Target, a RimJ/RimL family protein N-acetyltransferase from Hyphomicrobiales: MRHLQLSTRRASIRLFVPEDAPDIFASISPEITRHMAWDPPETEAAFADVWRSWLKTIEDGSEFHFVVRSRNDDRFLGVIGVHAALTGTPELGIWLRSEAHGLGFGRELIGTIIGWASESFPIRYFEYPVAEENIASRRIAEAYGGEVRGHRTNPKYRSLVYHIPPMRA

Starting design, a 79-residue minibinder: MKLNKKELALALGFGLELLAKTPVKKNPEKRKFLLEHAKEVAENEDQEGLKRFIRIVSLFVGISPEEVKKRIKEYIKKN

Predicted starting complex, target first:
């Protein structure tokens, strides 16, 4: 399981380990979570409850929580989640540090995750919820053949739920 | 690796036994999903599905895909 390593042109993608927690916690902010269904944990202890659950869900195959780092200098870039794994219709989530925005990382990373998951699991489609106002993320879903199939609402915003087809081998 | 229908049944059954020794066993829905996937691979003689199944075993058992294939071949020879 810990042998799972993915690479893109500019990034490494590895499963979360507790040593990643300080970089993640330091990067979570209201700015990043404005278009996400969750709010920043207030303390490292609150975040520790969250990432302890990630370790359990990774182990039993229900979720994958990936940490993204620059291949050049290993700096933290963001997190990718694969939720409801081993169901045929997993849900993808991603957030990046602000420094990584607007540089094409989102498309690069999502394509690699879709490719890996399509090769590794029997996938009917991926769910990709995106805030309606997040045009950049909507374009990423559409670039991979995603189509809107549903909507969700939470206290902060309305999401479109894209269904993205699996990548062909 | 291409396997005939009998060999597929043996390979998939063996892989499910390996997965049953991992934490995945604690989730009935995941066990059902994996069993249904294995059934479809066997029924359709789906060689790409076999590759995915081997990757799943490799991932959760924590051994390489090559080691999974080796153990499958050994199991088939004995049965």
């Amino acid at each position: 399981m810990r042998h799972l390593q993915l690479s893109t042109r500019r990034a490494s993608i590895r499963l979360f380990v507790p040593e990643d927690a300080p970089d993640i916690f330091a990067s979570i902010s209201p700015e990043i979570t404005r278009h996400m269904a969750w709010d920043p944990p207030e303390t490292e202890a609150a975040f520790a409850d969250v990432w302890r659950s990630w370790l359990k869900t990774i182990e039993d195959g229900s979720e994958f929580h990936f940490v993204v780092r620059s291949r050049n200098d290993d700096r933290f870039l963001g997190v990718i989640g694969v939720h409801a794994a081993l169901t045929g219709t997993p849900e993808l989530g991603i957030w990046l540090r602000s420094e990584a925005h607007g540089l094409g990382f989102g498309r690069e990373l999502i394509g690699t995750i879709i490719g890996w998951a399509s090769e590794s699991f029997p996938i009917r489609y991926f769910e990709y919820p995106v805030a309606e106002e997040n045009i950049a993320s909507r374009r990423i879903a559409e670039a991979y053949g995603g189509e809107v199939r549903g909507h969700r609402t939470n206290p902060k915003y309305r999401s479109l739920v894209y269904h993205i087809p699996p990548m062909r081998a | 690796m291409k396997l005939n229908k009998k060999e597929l049944a043996l390979a998939l059954g063996f892989g499910l036994e390996l997965l049953a020794k991992t934490p995945v066993k604690k989730n009935p829905e995941k066990r059902k999903f994996l069993l249904e996937h294995a059934k479809e691979v066997a029924e359709n003689e789906d060689q790409e599905g076999l590759k995915r199944f081997i990757r799943i075993v490799s991932l959760f058992v924590g051994i390489s895909p090559e080691e999974v294939k080796k153990r499958i071949k050994e199991y088939i020879k004995k049965n």

The site comprised the target's N-terminal residues M1–L4 and the stretches E59–S62, L86–G88 and W116–P122, a mixture of helix and loop. The binder faced it with helices 2 and 3 and nearby loops. All structures and binding outcomes were computed, and none was measured experimentally.

## Trial 1

G62D was predicted to be beneficial. Glycine, in the binder loop after helix 3, had only grazed target M1. Aspartate hydrogen-bonded to the M1 backbone and formed a salt bridge with target R2, probably anchoring the N-terminus. This variant became the working design.

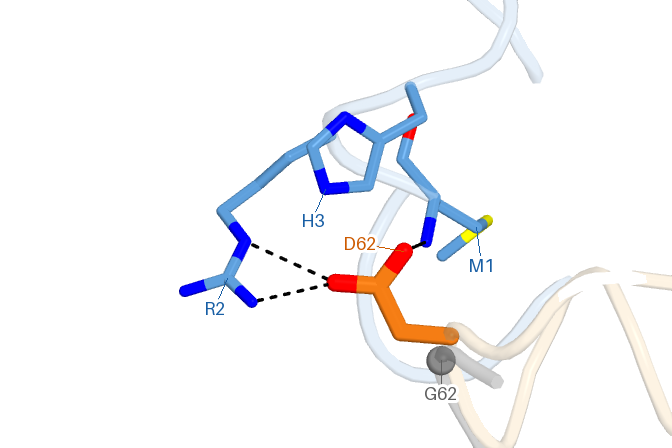
G62D beside target M1, R2 and H3, with the old side chain gray, the new one orange and target residues blue. Here and below, any dashes link polar atoms that lie close in one sampled model; the description keeps to bonds found in a majority of the models.

## Trial 2

With F33M+E48Q+R55K, predicted affinity fell sharply, and the variant was dropped. No reliable complex emerged. Binder F33 had rested against target L86–G88 and P122, R55 had met target E119 and S120, and E48 was peripheral. Losing the aromatic ring may have mattered, but it was not tested separately.

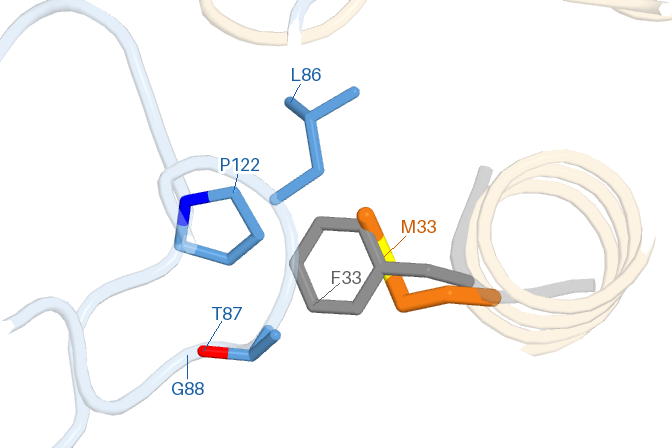
F33M with target L86, T87, G88 and P122.

## Trial 3

P23K was predicted to be neutral and was not kept. In this binder loop, proline had touched target E59 and D60, whereas lysine reached only E59. Despite the complementary charge, no salt bridge appeared.

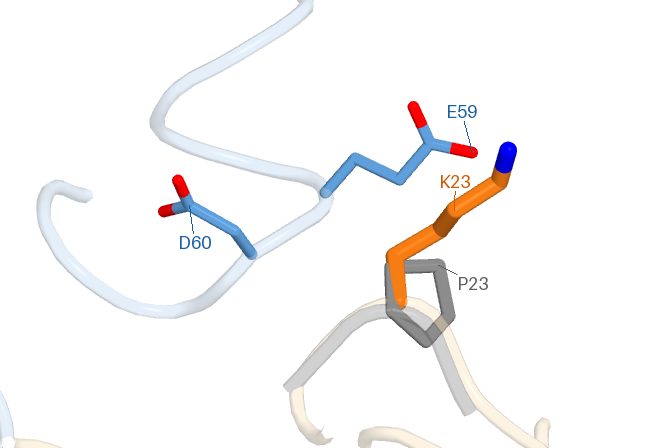
P23K next to target E59 and D60.

## Trial 4

R52D was predicted to be strongly deleterious and was discarded. The helix 3 arginine had hydrogen-bonded to the backbone of target S118 and lain along E119–F121. The variant could not be placed with confidence. Aspartate is short, cannot donate that bond and may have been repelled by target E119.

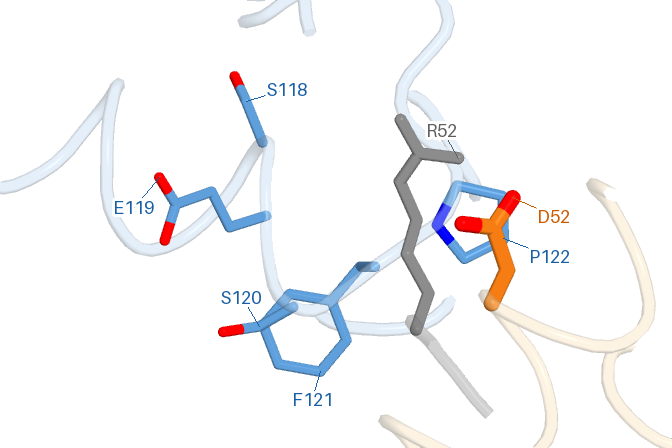
R52D with target S118–P122.

## Trial 5

P23S+R52Y+L59N gave a much poorer predicted binder and was set aside. Its binding mode was uncertain. Besides altering the loop and removing R52, it put a polar amide where binder L59 had nestled among target M1, L4, F64 and F121. Either helix 3 replacement could plausibly have been responsible.

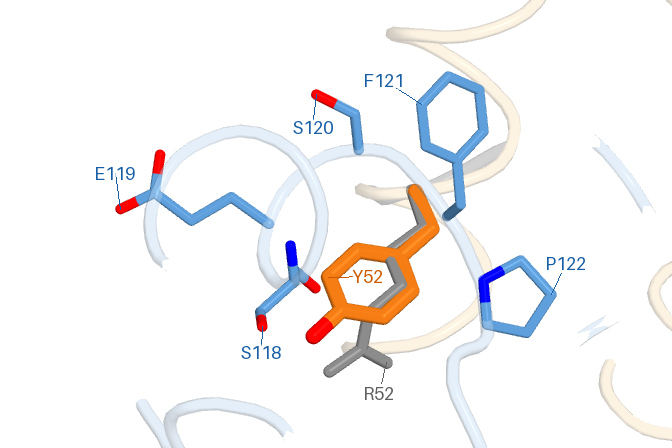
R52Y near target S118–P122, with the variant overlaid on the earlier design's pose.

## Trial 6

V24A+F33N+D62G was predicted to diminish binding greatly and was not retained. The modelling found no dependable arrangement. Binder V24 had only brushed target E59 and D60, so the likelier causes were losing the F33 ring and the D62 link to target M1 and R2, although their effects could not be separated.

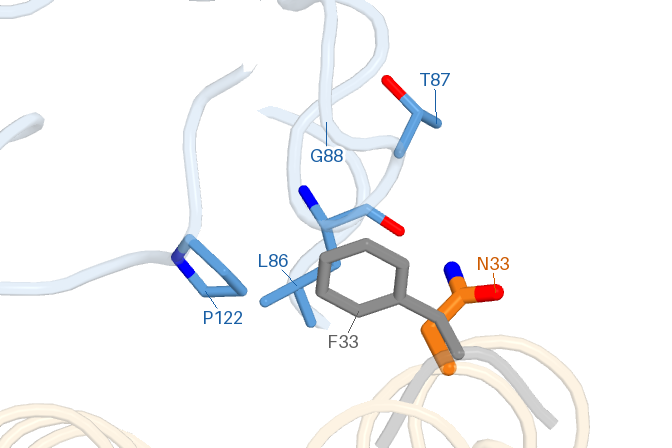
F33N near target L86–G88 and P122, with the variant overlaid on the earlier design's pose.

## Trial 7

Predicted affinity fell steeply with K30E, so lysine stayed. On helix 2, glutamate kept the contacts with target S62 and L86 but lost the hydrogen bond to the backbone of target A85. It probably suffered from lacking a donor group and from bringing negative charge near target D60.

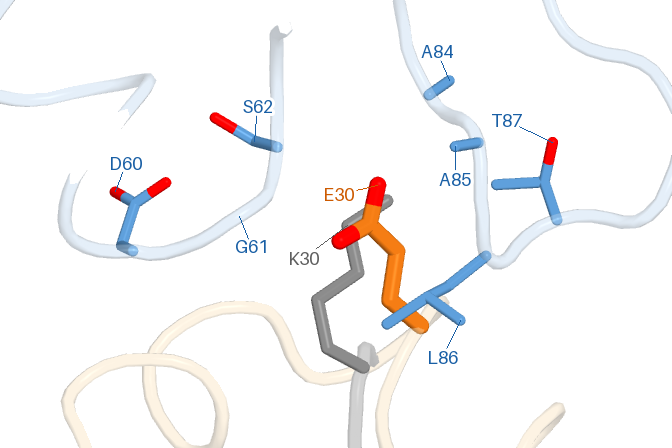
K30E among target D60–S62 and A84–T87.

## Trial 8

H37D was predicted to be deleterious and was rejected. Both residues, on helix 2, touched target P122, but a carboxylate is presumably a poor partner for proline's nonpolar ring. Binder R52 also gained contact with P122 while losing its hydrogen bond to target S118.

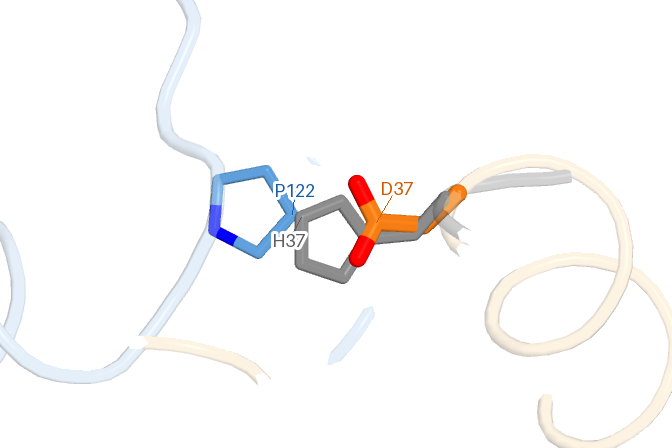
H37D against target P122.

## Trial 9

P23A+F33G+F60Y was a far poorer predicted binder and went no further. No trustworthy complex was obtained. Glycine removed the F33 side chain and may have destabilized helix 2, while tyrosine added a hydroxyl where binder F60 had met target M1, G61 and L86. Individual contributions remained unresolved.

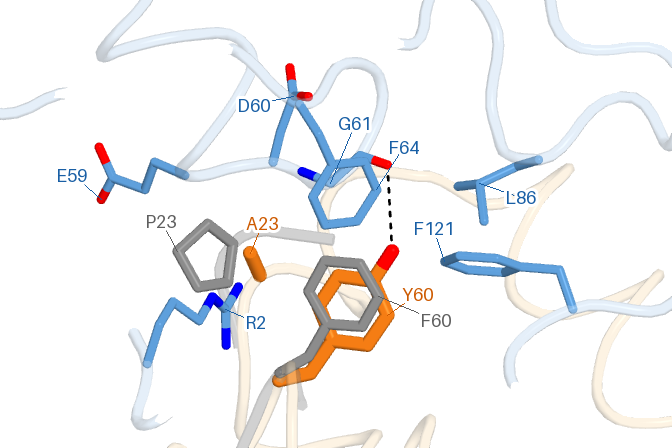
F60Y and P23A with target residues including E59–G61, L86 and F121.

## Trial 10

L59V was predicted to diminish binding, and leucine was retained. Valine, on helix 3, still touched target M1 and F64 but lost L4, F121 and the backbone-to-backbone hydrogen bond with M1. The shorter side chain apparently underfilled this hydrophobic patch.

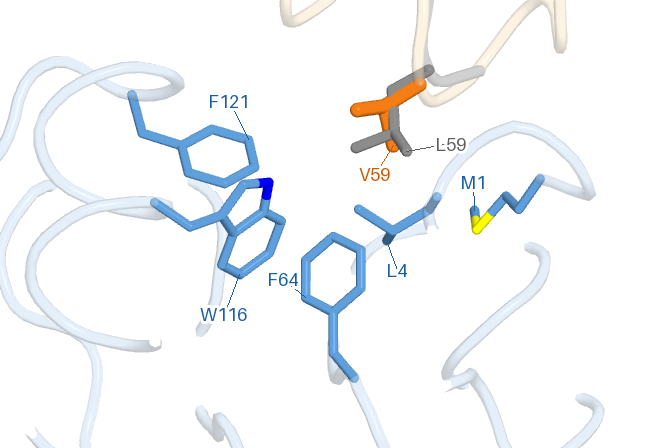
L59V among target M1, L4, F64, W116 and F121.

## Trial 11

D62V lowered predicted affinity substantially and was discarded. Valine made only glancing contact with target M1 and H3, giving up the hydrogen bond to M1 and the salt bridge with R2. Aspartate's advantage therefore seemed to come from its polar interactions rather than its bulk.

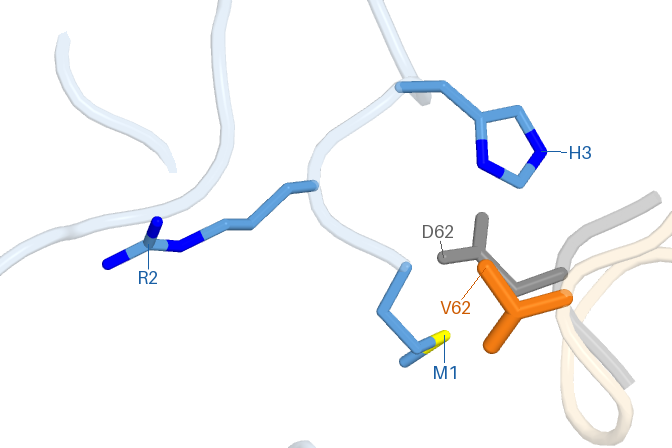
D62V beside target M1, R2 and H3.

## Trial 12

K30N was predicted to boost binding and joined D62 in the working design. Asparagine stayed against target L86, left S62 and exchanged lysine's hydrogen bond to the A85 backbone for one to the backbone of target D60. A compact, neutral donor appeared to suit the position, with no need for positive charge.

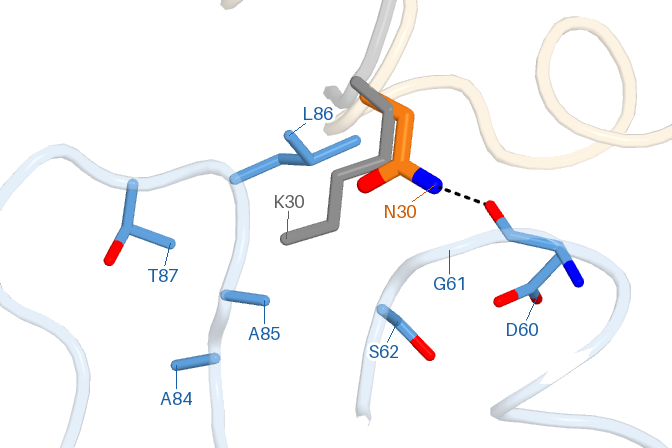
K30N among target D60–S62 and A84–T87.

## Trial 13

H37F+R55K+F60L yielded a better predicted binder, and all three replacements entered the working design. Binder F37 offered target P122 a nonpolar ring. K55 formed a salt bridge with target E119, where arginine had bonded to the backbone. L60 only skimmed the surface that phenylalanine had covered, while binder L34 gained contact with target L86. No single replacement could be credited, though R55K was evidently tolerated in this combination.

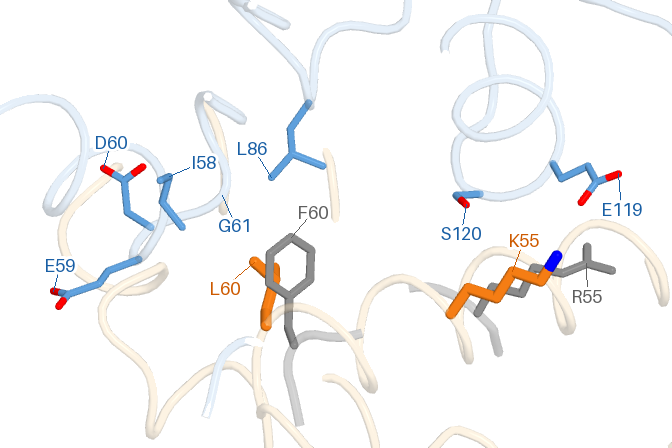
F60L and R55K with target I58–G61, L86, E119 and S120.

## Trial 14

N30L was predicted to be highly deleterious, so asparagine remained. Leucine touched target G61 and L86 but could not form the hydrogen bond to D60, and binder V24 and L34 lost their target contacts. Together with K30E, this suggested that the position needed a hydrogen-bond donor.

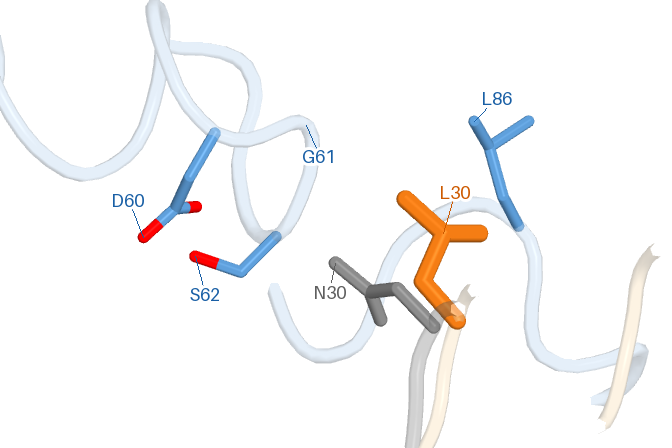
N30L with target D60–S62 and L86.

## Trial 15

For L34M+R52L+I56V, predicted affinity fell markedly, and the working design was unchanged. Binder M34 lost hold of target L86, while V56 preserved the contact with target F121. L52 touched target F121 and P122 but lacked arginine's hydrogen bonds to the S118 and F121 backbones, and the K55 salt bridge disappeared. These polar losses were a plausible but unisolated cause.

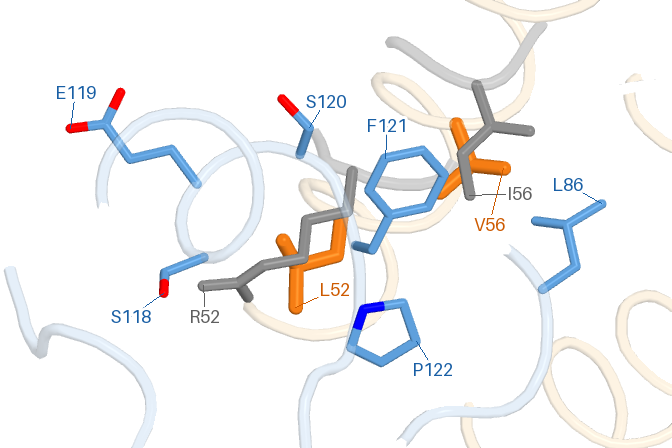
R52L and I56V with target L86 and S118–P122.

## Final design

The best design, from trial 13, carried K30N+H37F+R55K+F60L+G62D. It was a far better predicted binder than the starting design, with a confidently modelled interface.

Final sequence: MKLNKKELALALGFGLELLAKTPVKKNPENRKFLLEFAKEVAENEDQEGLKRFIKIVSLLVDISPEEVKKRIKEYIKKN

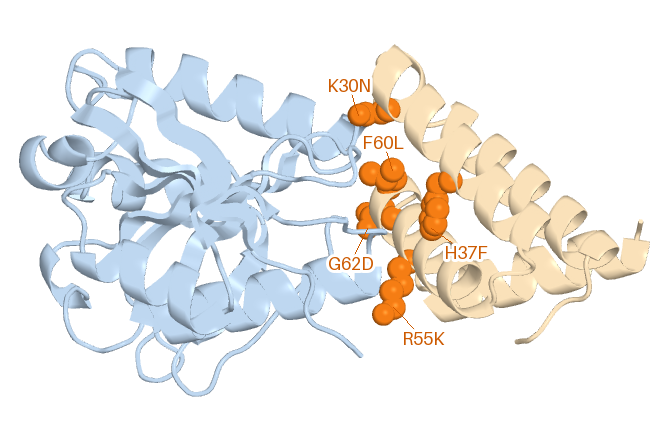
The final complex, with the target pale blue, the binder pale orange and side chains that differ from the start as orange spheres.

The predictions favored hydrophobic contacts flanked by polar bonds, many to the target backbone. Single replacements supported three polar binder positions: asparagine at 30 bonding to target D60, arginine at 52 bonding to target S118 and F121, and aspartate at 62 engaging target M1 and R2, in the final model through the R2 backbone. They also favored leucine over valine at 59, beside target L4.

Less directly supported were binder F33 and L34 against target L86, F33 and F37 against target P122, I56 against target F121, and K55 paired with target E119. Every variant lacking F33 fared much worse, but each carried other replacements. The predictions argued against acidic residues at binder positions 30, 37 and 52, and against trading the hydrogen-bonding side chains at 30 and 62 for aliphatic ones.